Nanobody substitutions against an acyl carrier protein

The target is an acyl carrier protein from Actinomycetes, or possibly one domain of it.

Target sequence: MPVESRDTVVKEVTRYIQDELLNGDRSAGLTTGTPLLGWGILNSIDTARLVGFIRERFGVRVPPGHIVEKHFKNIECIADLVVALSEAGARTEPARGET

Starting nanobody, numbered sequentially along the chain: EVQLVESGGGLVQPGGSLRLSCTASGMDLSIIAMGWYRQAPGNQRELAATIFRDGDTKYADSVKGRFTISRDKNTVYLQMNSLKPEDTAVYYCHLAGRDGGGRYRSYWGQGTQVTVSS

Structure prediction before any mutation:
Amino acid sequence: MPVESRDTVVKEVTRYIQDELLNGDRSAGLTTGTPLLGWGILNSIDTARLVGFIRERFGVRVPPGHIVEKHFKNIECIADLVVALSEAGARTEPARGET
Amino acid sequence: EVQLVESGGGLVQPGGSLRLSCTASGMDLSIIAMGWYRQAPGNQRELAATIFRDGDTKYADSVKGRFTISRDKNTVYLQMNSLKPEDTAVYYCHLAGRDGGGRYRSYWGQGTQVTVSS
């Protein structure tokens, strides 16, 4: 599976949060450093929706143990997690032909 | 139905002060942020100040040091000192919050005119 660039992940996650979780309200002042949990922009329901989006858009399954504050505190951290999980999946997915 | 009622606008001379207030009523919301945006004729609406649930604040560069935002429960205040003609605008209250179902909601007031003129 192709690894998306970090910039692409940042843009797509930002768009999803802005359009789907914040209902297009650009007045919330969302930036990639915005503390999503500390400011209440993500609750548990919206975090689950975001994890579902990540799986659907990037093919990345976020393990339940990674759904923690250090990874989900802002968009930058989410993008780092998505890239790291995507790269780990690419390294572990064999490109072997049959012998 | 959520309603935002603004007050405190008016005409003031340069260097003067005004205090805007905005009270949210109508339904229970878990407030994420309340703030003030302004729009001068011919311009886009721009942030003046926002206060978040945890007490963090954000100000436009053009008002830093002159404007102070504060919140008491469902009421947000904007203390505007050292007013300049450039501050002339309609000031809109904004509320972002969550309803009883946890859904994000945002609301705008009708606006209050601030005019800074000698």

Every structure and outcome here reflects a computed view of the interface, and none is a laboratory measurement.

How would D54P in CDR2 and R98G in CDR3 change the binder's engagement with the target? The starting design, our baseline, has no reliable pose, so neither old residue has assignable contacts.

Result: Predicted engagement weakens. The variant also lacks a reliable pose, leaving no contacts to explain the decline.

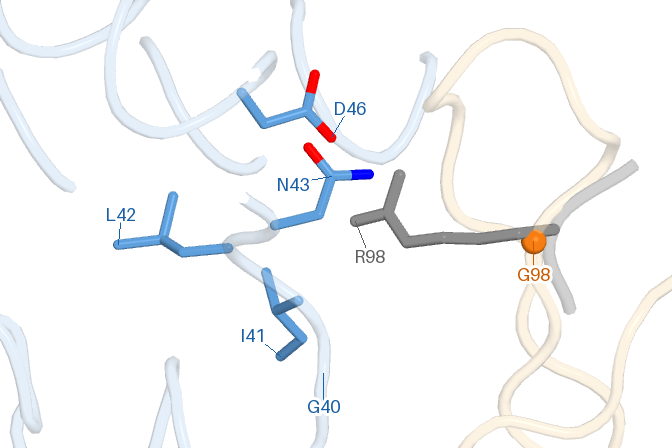
R98G near target Gly40, Ile41, Leu42, Asn43 and Asp46, with the old side chain gray, the new orange and target residues blue. In every panel, a dashed line is a polar contact in that particular model; a bond that most other predictions lack is treated as absent in the text.

Would R53Y and D56E in CDR2, with Y104F in CDR3, likely compromise the binder's hold? The old residues have no established partners.

Result: Yes, the predicted hold loosens. Placement stays uncertain, so the cause cannot be traced.

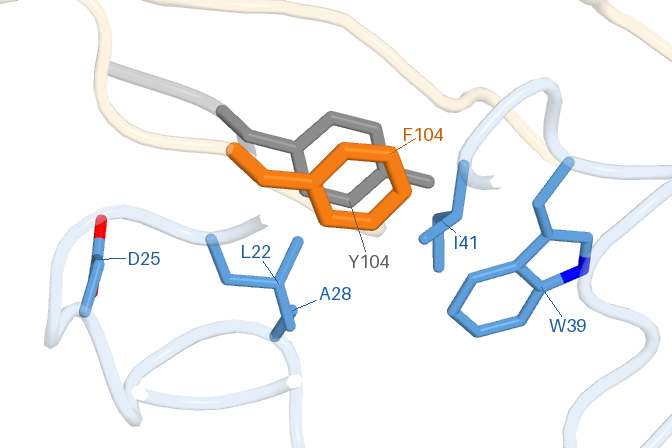
Y104F near target Leu22, Asp25, Ala28, Trp39 and Ile41, with the old binder laid onto the new pose.

Judge the variant with D54E and K58I, both in CDR2: does binding drop? The contacts of binder Asp54 and Lys58 are undefined in the baseline.

Result: Yes, predicted binding drops. One acid lengthens and a positive charge disappears, but without a trustworthy pose neither can be blamed.

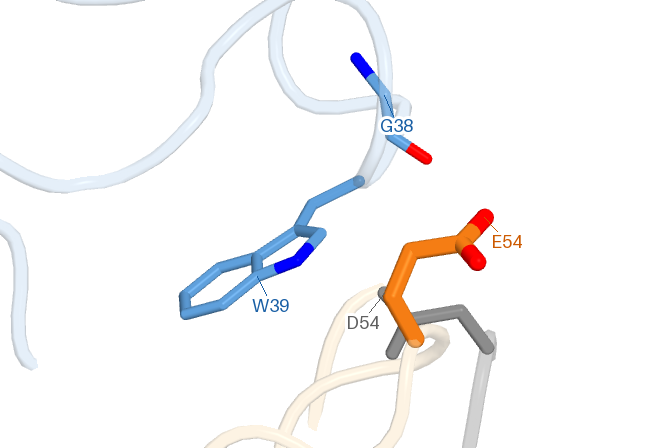
D54E near target Gly38 and Trp39.

Estimate whether I32L in CDR1 and R105Q in CDR3 improve, impair or maintain binding. Neither old residue can be placed against the target.

Result: They likely improve it, and this variant becomes the baseline. A credible pose emerges, with binder Leu32 resting on target Gly40, while binder Gln105 makes no consistent contact. Leucine branches farther from the backbone than isoleucine and may fit better against the exposed glycine, although either substitution could be responsible.

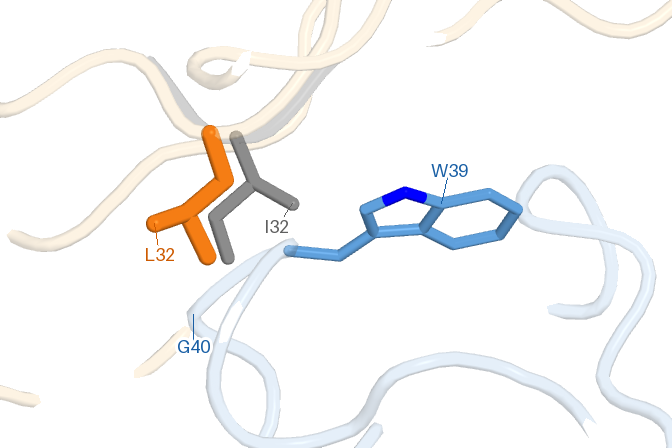
I32L near target Trp39 and Gly40.

True or false: with D54E and R98T, the binder no longer binds as well as the baseline. Binder Asp54 lies against target Gly38. Binder Arg98 hydrogen-bonds to the backbone of target Gly40 and Ile41, touches Asn43 and forms a salt bridge with Asp46.

Result: True, predicted binding is far weaker, and the pose becomes unreliable. Threonine lacks the reach and charge to link that target loop to the helical Asp46, a plausible cause, though the longer acid at 54 may contribute.

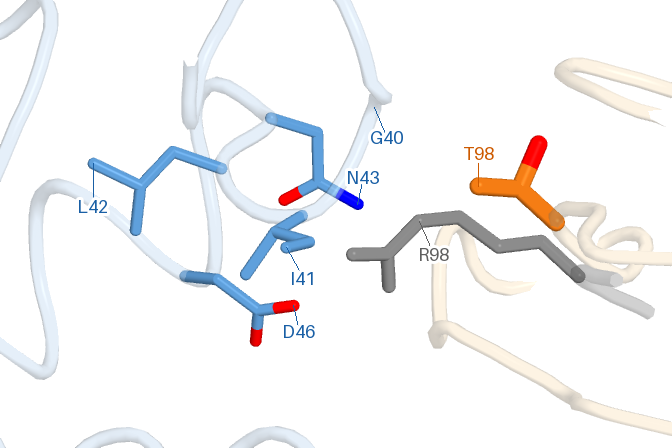
R98T near target Gly40, Ile41, Leu42, Asn43 and Asp46.

How would A33L in CDR1, with F52Y and R53L in CDR2, change engagement? Binder Ala33 has no stable contact, Phe52 leans on target Trp39, and Arg53 only grazes target Leu37 through Gly40.

Result: Predicted engagement strengthens, and all three carry forward. Binder Leu33 reaches target Ala28, Tyr52 keeps target Trp39 while hydrogen-bonding to the Ala28 backbone, and binder Leu53 settles against Trp39. Better nonpolar coverage and the added hydroxyl probably outweigh two lost hydrogen bonds, from binder His94 to target Ser27 and binder Ser106 to target Asp25.

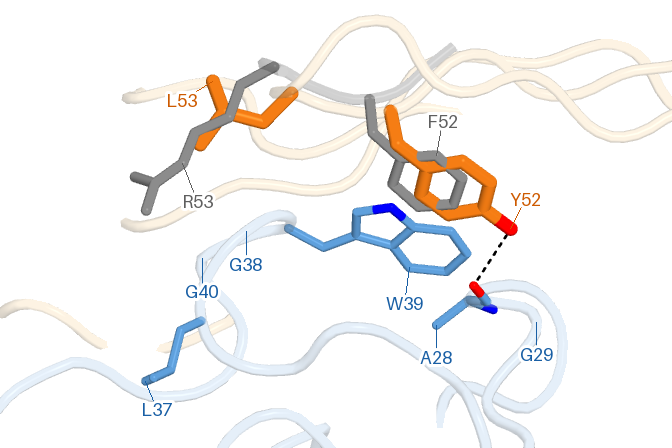
R53L and F52Y near target Ala28, Gly29, Leu37, Gly38, Trp39 and Gly40.

Would L33I, D54I and R98Y likely compromise the hold? Binder Leu33 touches target Ala28, Asp54 touches target Gly38, and Arg98 engages target Gly40, Ile41, Asn43 and Asp46.

Result: Yes, the predicted hold is much weaker, with no dependable pose. Tyrosine cannot supply the salt bridge, and the two isoleucines may fit poorly, but these effects cannot be separated.

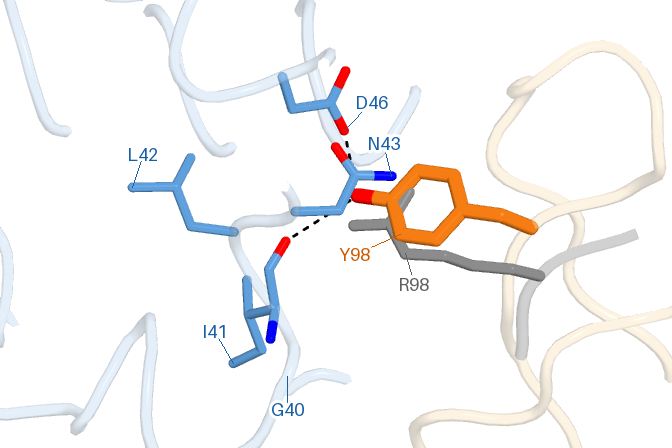
R98Y near target Gly40, Ile41, Leu42, Asn43 and Asp46.

Judge the variant with D54N, R103L and Y104F: does binding drop? Binder Asp54 sits on target Gly38, and Arg103 in CDR3 has no regular partner. Binder Tyr104 covers target Leu22 and Asp25, hydrogen-bonding to Asp25 and, through backbone, to Asn23.

Result: No, predicted binding climbs, giving a new baseline. Binder Asn54 adds a backbone-to-backbone hydrogen bond with target Gly38, Leu103 meets target Asn23, and Phe104 keeps the tyrosine's contacts except the bond to target Asp25. Binder Leu32 gains target Ile41, and Ser106 bonds to target Asp25. Meanwhile binder Tyr37 loses target Ser27, and His94 loses its bond to target Asp25. The neutral amide may sit more comfortably beside the target backbone, but the gain belongs to the set.

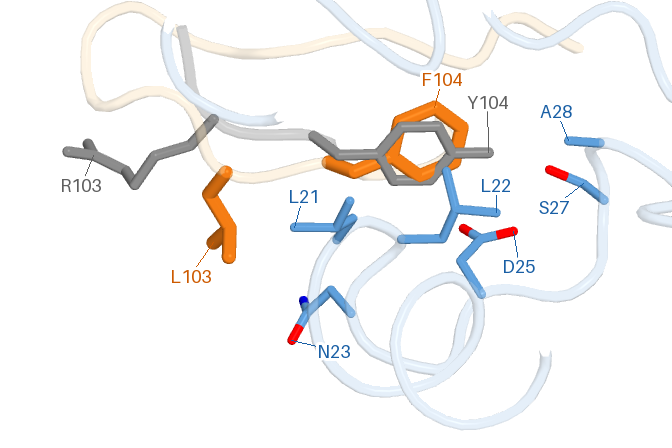
Y104F and R103L near target Leu21, Leu22, Asn23, Asp25, Ser27 and Ala28.

Estimate whether L32R, Y52L and L103V improve, impair or maintain binding. Binder Leu32 contacts target Gly40 and Ile41, and Leu103 contacts target Asn23. Binder Tyr52 spans target Ala28 and Trp39, bonding to the former's backbone.

Result: They likely impair it greatly, and no convincing pose remains. Putting charge at a nonpolar contact and removing the tyrosine's ring and hydroxyl could both be costly.

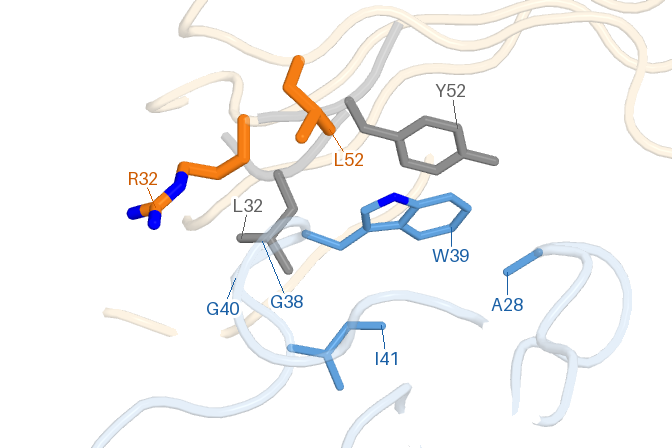
L32R and Y52L near target Ala28, Gly38, Trp39, Gly40 and Ile41.

True or false: with Y52R and L103E, the binder no longer matches the baseline. Binder Tyr52 bridges target Ala28 and Trp39, while Leu103 rests on target Asn23.

Result: True, it is predicted to bind far less well and cannot be placed reliably. Flexible arginine may not reproduce the ring's fit, and glutamate could be repelled by nearby target Asp25.

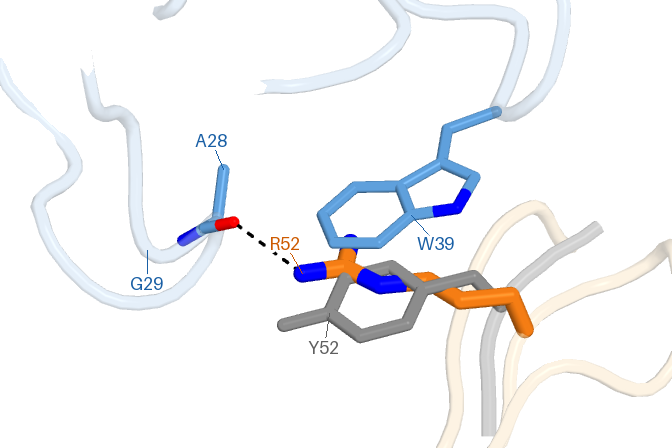
Y52R near target Ala28, Gly29 and Trp39.

How would R98W and F104L change engagement? Binder Arg98 bonds to the backbone of target Gly40 and Ile41 and pairs with Asp46. Binder Phe104 lies over target Leu22 and Asp25, with a backbone hydrogen bond to Asn23.

Result: Predicted engagement weakens sharply, leaving the pose uncertain. Tryptophan offers bulk without arginine's charge, and leucine probably covers the target loop less fully than a ring.

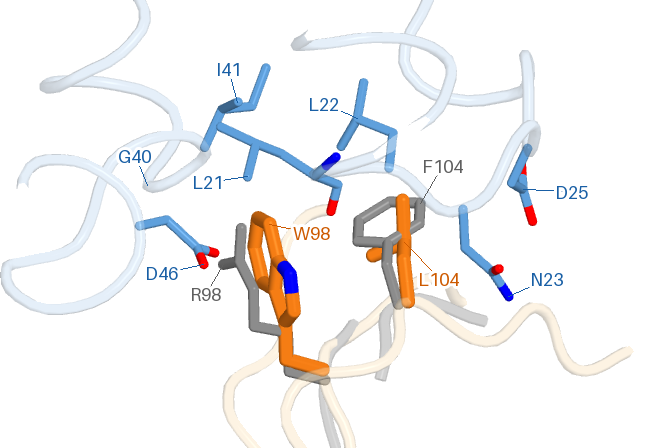
R98W and F104L, laid onto the earlier design's pose, near target Leu21, Leu22, Asn23, Asp25, Gly40, Ile41 and Asp46.

Would Y52R, R98I and F104L likely compromise the hold? Binder Tyr52 engages target Ala28 and Trp39; Arg98, target Gly40, Ile41 and Asp46; and Phe104, target Leu22, Asn23 and Asp25.

Result: Yes, the modelled hold suffers badly, and the pose is unresolved. Removing two aromatic rings and a salt bridge presumably disturbs three patches at once.

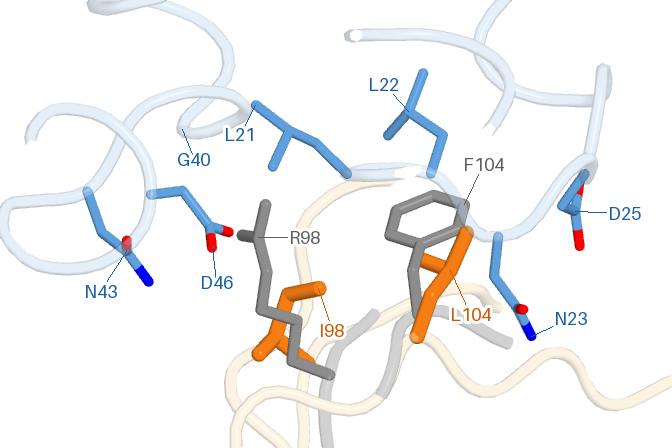
F104L and R98I, laid onto the earlier design's pose, near target Leu21, Leu22, Asn23, Asp25, Gly40, Asn43 and Asp46.

Judge the variant with Y52F, L53M and A96I: does binding drop? Binder Tyr52 and Leu53 share target Trp39, Tyr52 also bonds to target Ala28, and Ala96 in CDR3 just brushes target Ser27.

Result: Yes, predicted binding drops steeply, with no secure pose. Phe52 was compatible with a pose earlier, so the missing hydroxyl may be only part of the explanation. Isoleucine at 96 could crowd target Ser27, and methionine's role is unclear.

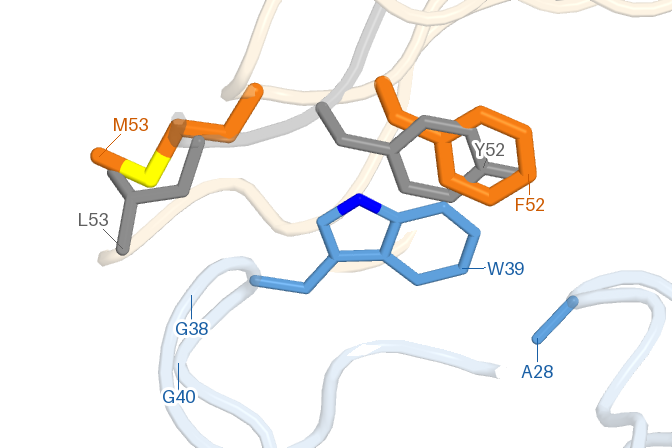
Y52F and L53M near target Ala28, Gly38, Trp39 and Gly40.

Estimate whether L33Y, Y52M and F104Y improve, impair or maintain binding. Binder Leu33 and Tyr52 both meet target Ala28, Tyr52 also touches target Trp39, and Phe104 lies along target Leu22, Asn23 and Asp25.

Result: They likely impair it severely, although a pose survives. Binder Tyr33 still touches target Ala28, and Tyr104 adds a bond to target Asp25, but Met52 retains only target Trp39. Binder Leu32 loses target Ile41, while Ser106 loses its bond to target Ser27 and its backbone bond to Asp25. The lost tyrosine anchor at 52 or the extra bulk at 33 may shift the binder.

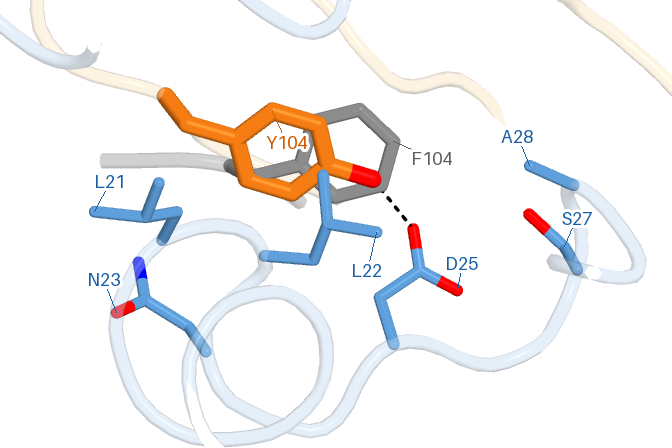
F104Y near target Leu21, Leu22, Asn23, Asp25, Ser27 and Ala28.

True or false: with D28I, A96G and F104Y, the binder falls short of the baseline. Binder Asp28 in CDR1 has no persistent contact, Ala96 skims target Ser27, and Phe104 lies along target Leu22, Asn23 and Asp25.

Result: False, it is predicted to bind better and becomes the baseline. Binder Ile28 and Gly96 make no lasting contacts, while Tyr104 restores its bond to target Asp25. Binder His94 also regains Asp25, and framework Tyr37 again touches target Ser27 and bonds to its backbone. Binder Leu103 loses target Asn23, and Ser106 gives up its bond to target Ser27 and its backbone bond to Asp25. Glycine may make room for this rearrangement. F104Y appears in both a loss and a gain, so its own effect is unsettled.

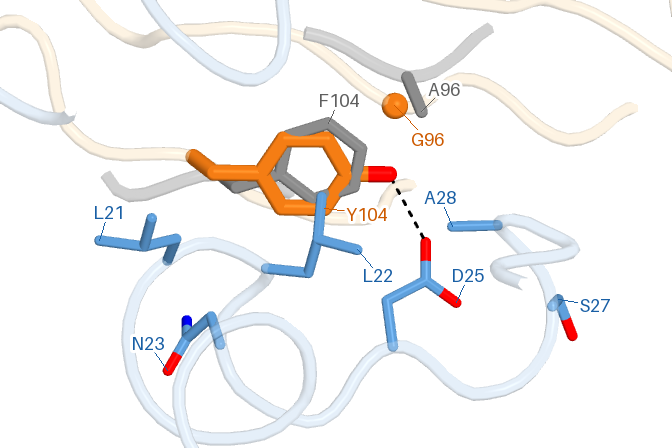
F104Y and A96G near target Leu21, Leu22, Asn23, Asp25, Ser27 and Ala28.

How would L32D, Y52N and D56G change engagement? Binder Leu32 covers target Gly40 and Ile41. Binder Tyr52 bonds to target Ala28 and leans on Trp39, to which binder Asp56 hydrogen-bonds.

Result: Predicted engagement weakens greatly, and confidence in the pose is lost. Aspartate probably suits the nonpolar contact poorly, while the other substitutions strip a ring and a hydrogen-bond acceptor from around target Trp39.

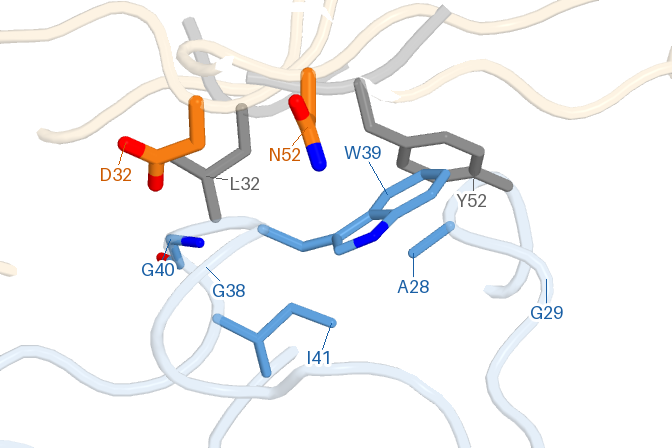
L32D and Y52N near target Ala28, Gly29, Gly38, Trp39, Gly40 and Ile41.

Would Y52T, R98K and S106H likely compromise the hold? Binder Tyr52 engages target Ala28 and Trp39, Arg98 links target Gly40, Ile41 and Asp46, and Ser106 in CDR3 touches and hydrogen-bonds to target Asp25.

Result: Yes, the predicted hold is far weaker, without a credible pose. Lysine keeps the charge but lacks arginine's broad array of hydrogen-bond donors. Threonine's short reach or histidine's bulk could equally matter.

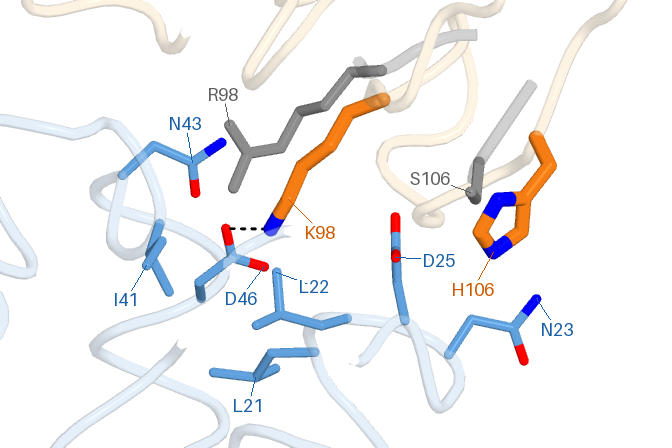
R98K and S106H near target Leu21, Leu22, Asn23, Asp25, Ile41, Asn43 and Asp46.

The best design carries D28I, I32L, A33L, F52Y, R53L, D54N, A96G, R103L and R105Q, with Tyr104 back as it began. It has a confidently modelled interface and is predicted to bind far better than the start.

Final sequence: EVQLVESGGGLVQPGGSLRLSCTASGMILSILLMGWYRQAPGNQRELAATIYLNGDTKYADSVKGRFTISRDKNTVYLQMNSLKPEDTAVYYCHLGGRDGGGLYQSYWGQGTQVTVSS

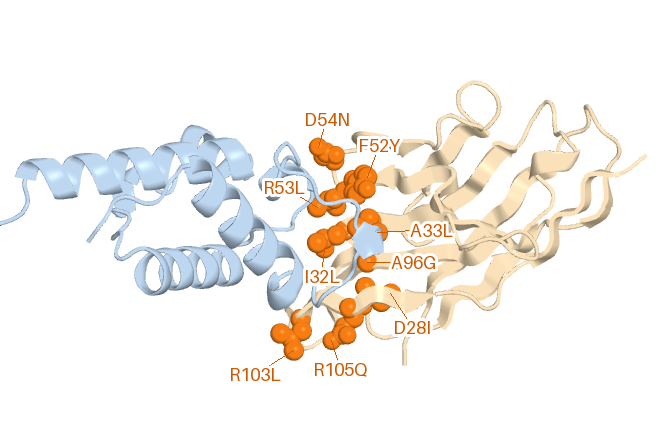
The whole final complex, with the target pale blue, the binder pale orange and side chains that differ from the start as orange spheres.

The predictions favor surrounding target Trp39 with binder Tyr52, Leu53, Asp56 and Lys58, combining packing with hydrogen bonds, including those from Tyr52 and Lys58 to the backbone of target Ala28 and Gly29. They favor leucine at binder 32 against target Gly40 and Ile41, leucine at 33 against target Ala28, and asparagine at 54 beside target Gly38. Binder Arg98 supplies both backbone hydrogen bonds and a salt bridge to target Asp46.

Along target Leu22 to Ser27, the predictions favor an aromatic ring at binder 104 and little bulk at 96, with polar partners nearby: binder His94, Tyr104 and Ser106 for target Asp25, and binder Gln105 for target Asn23. The binder's framework Tyr37 and Trp108 rest on target Ser27.

They disfavor replacing binder Arg98 or Tyr52, placing charge at 32, putting leucine at 104, or using proline, glutamate or isoleucine at 54. Because every variant combines substitutions, these preferences are inferred from patterns and none is established in isolation.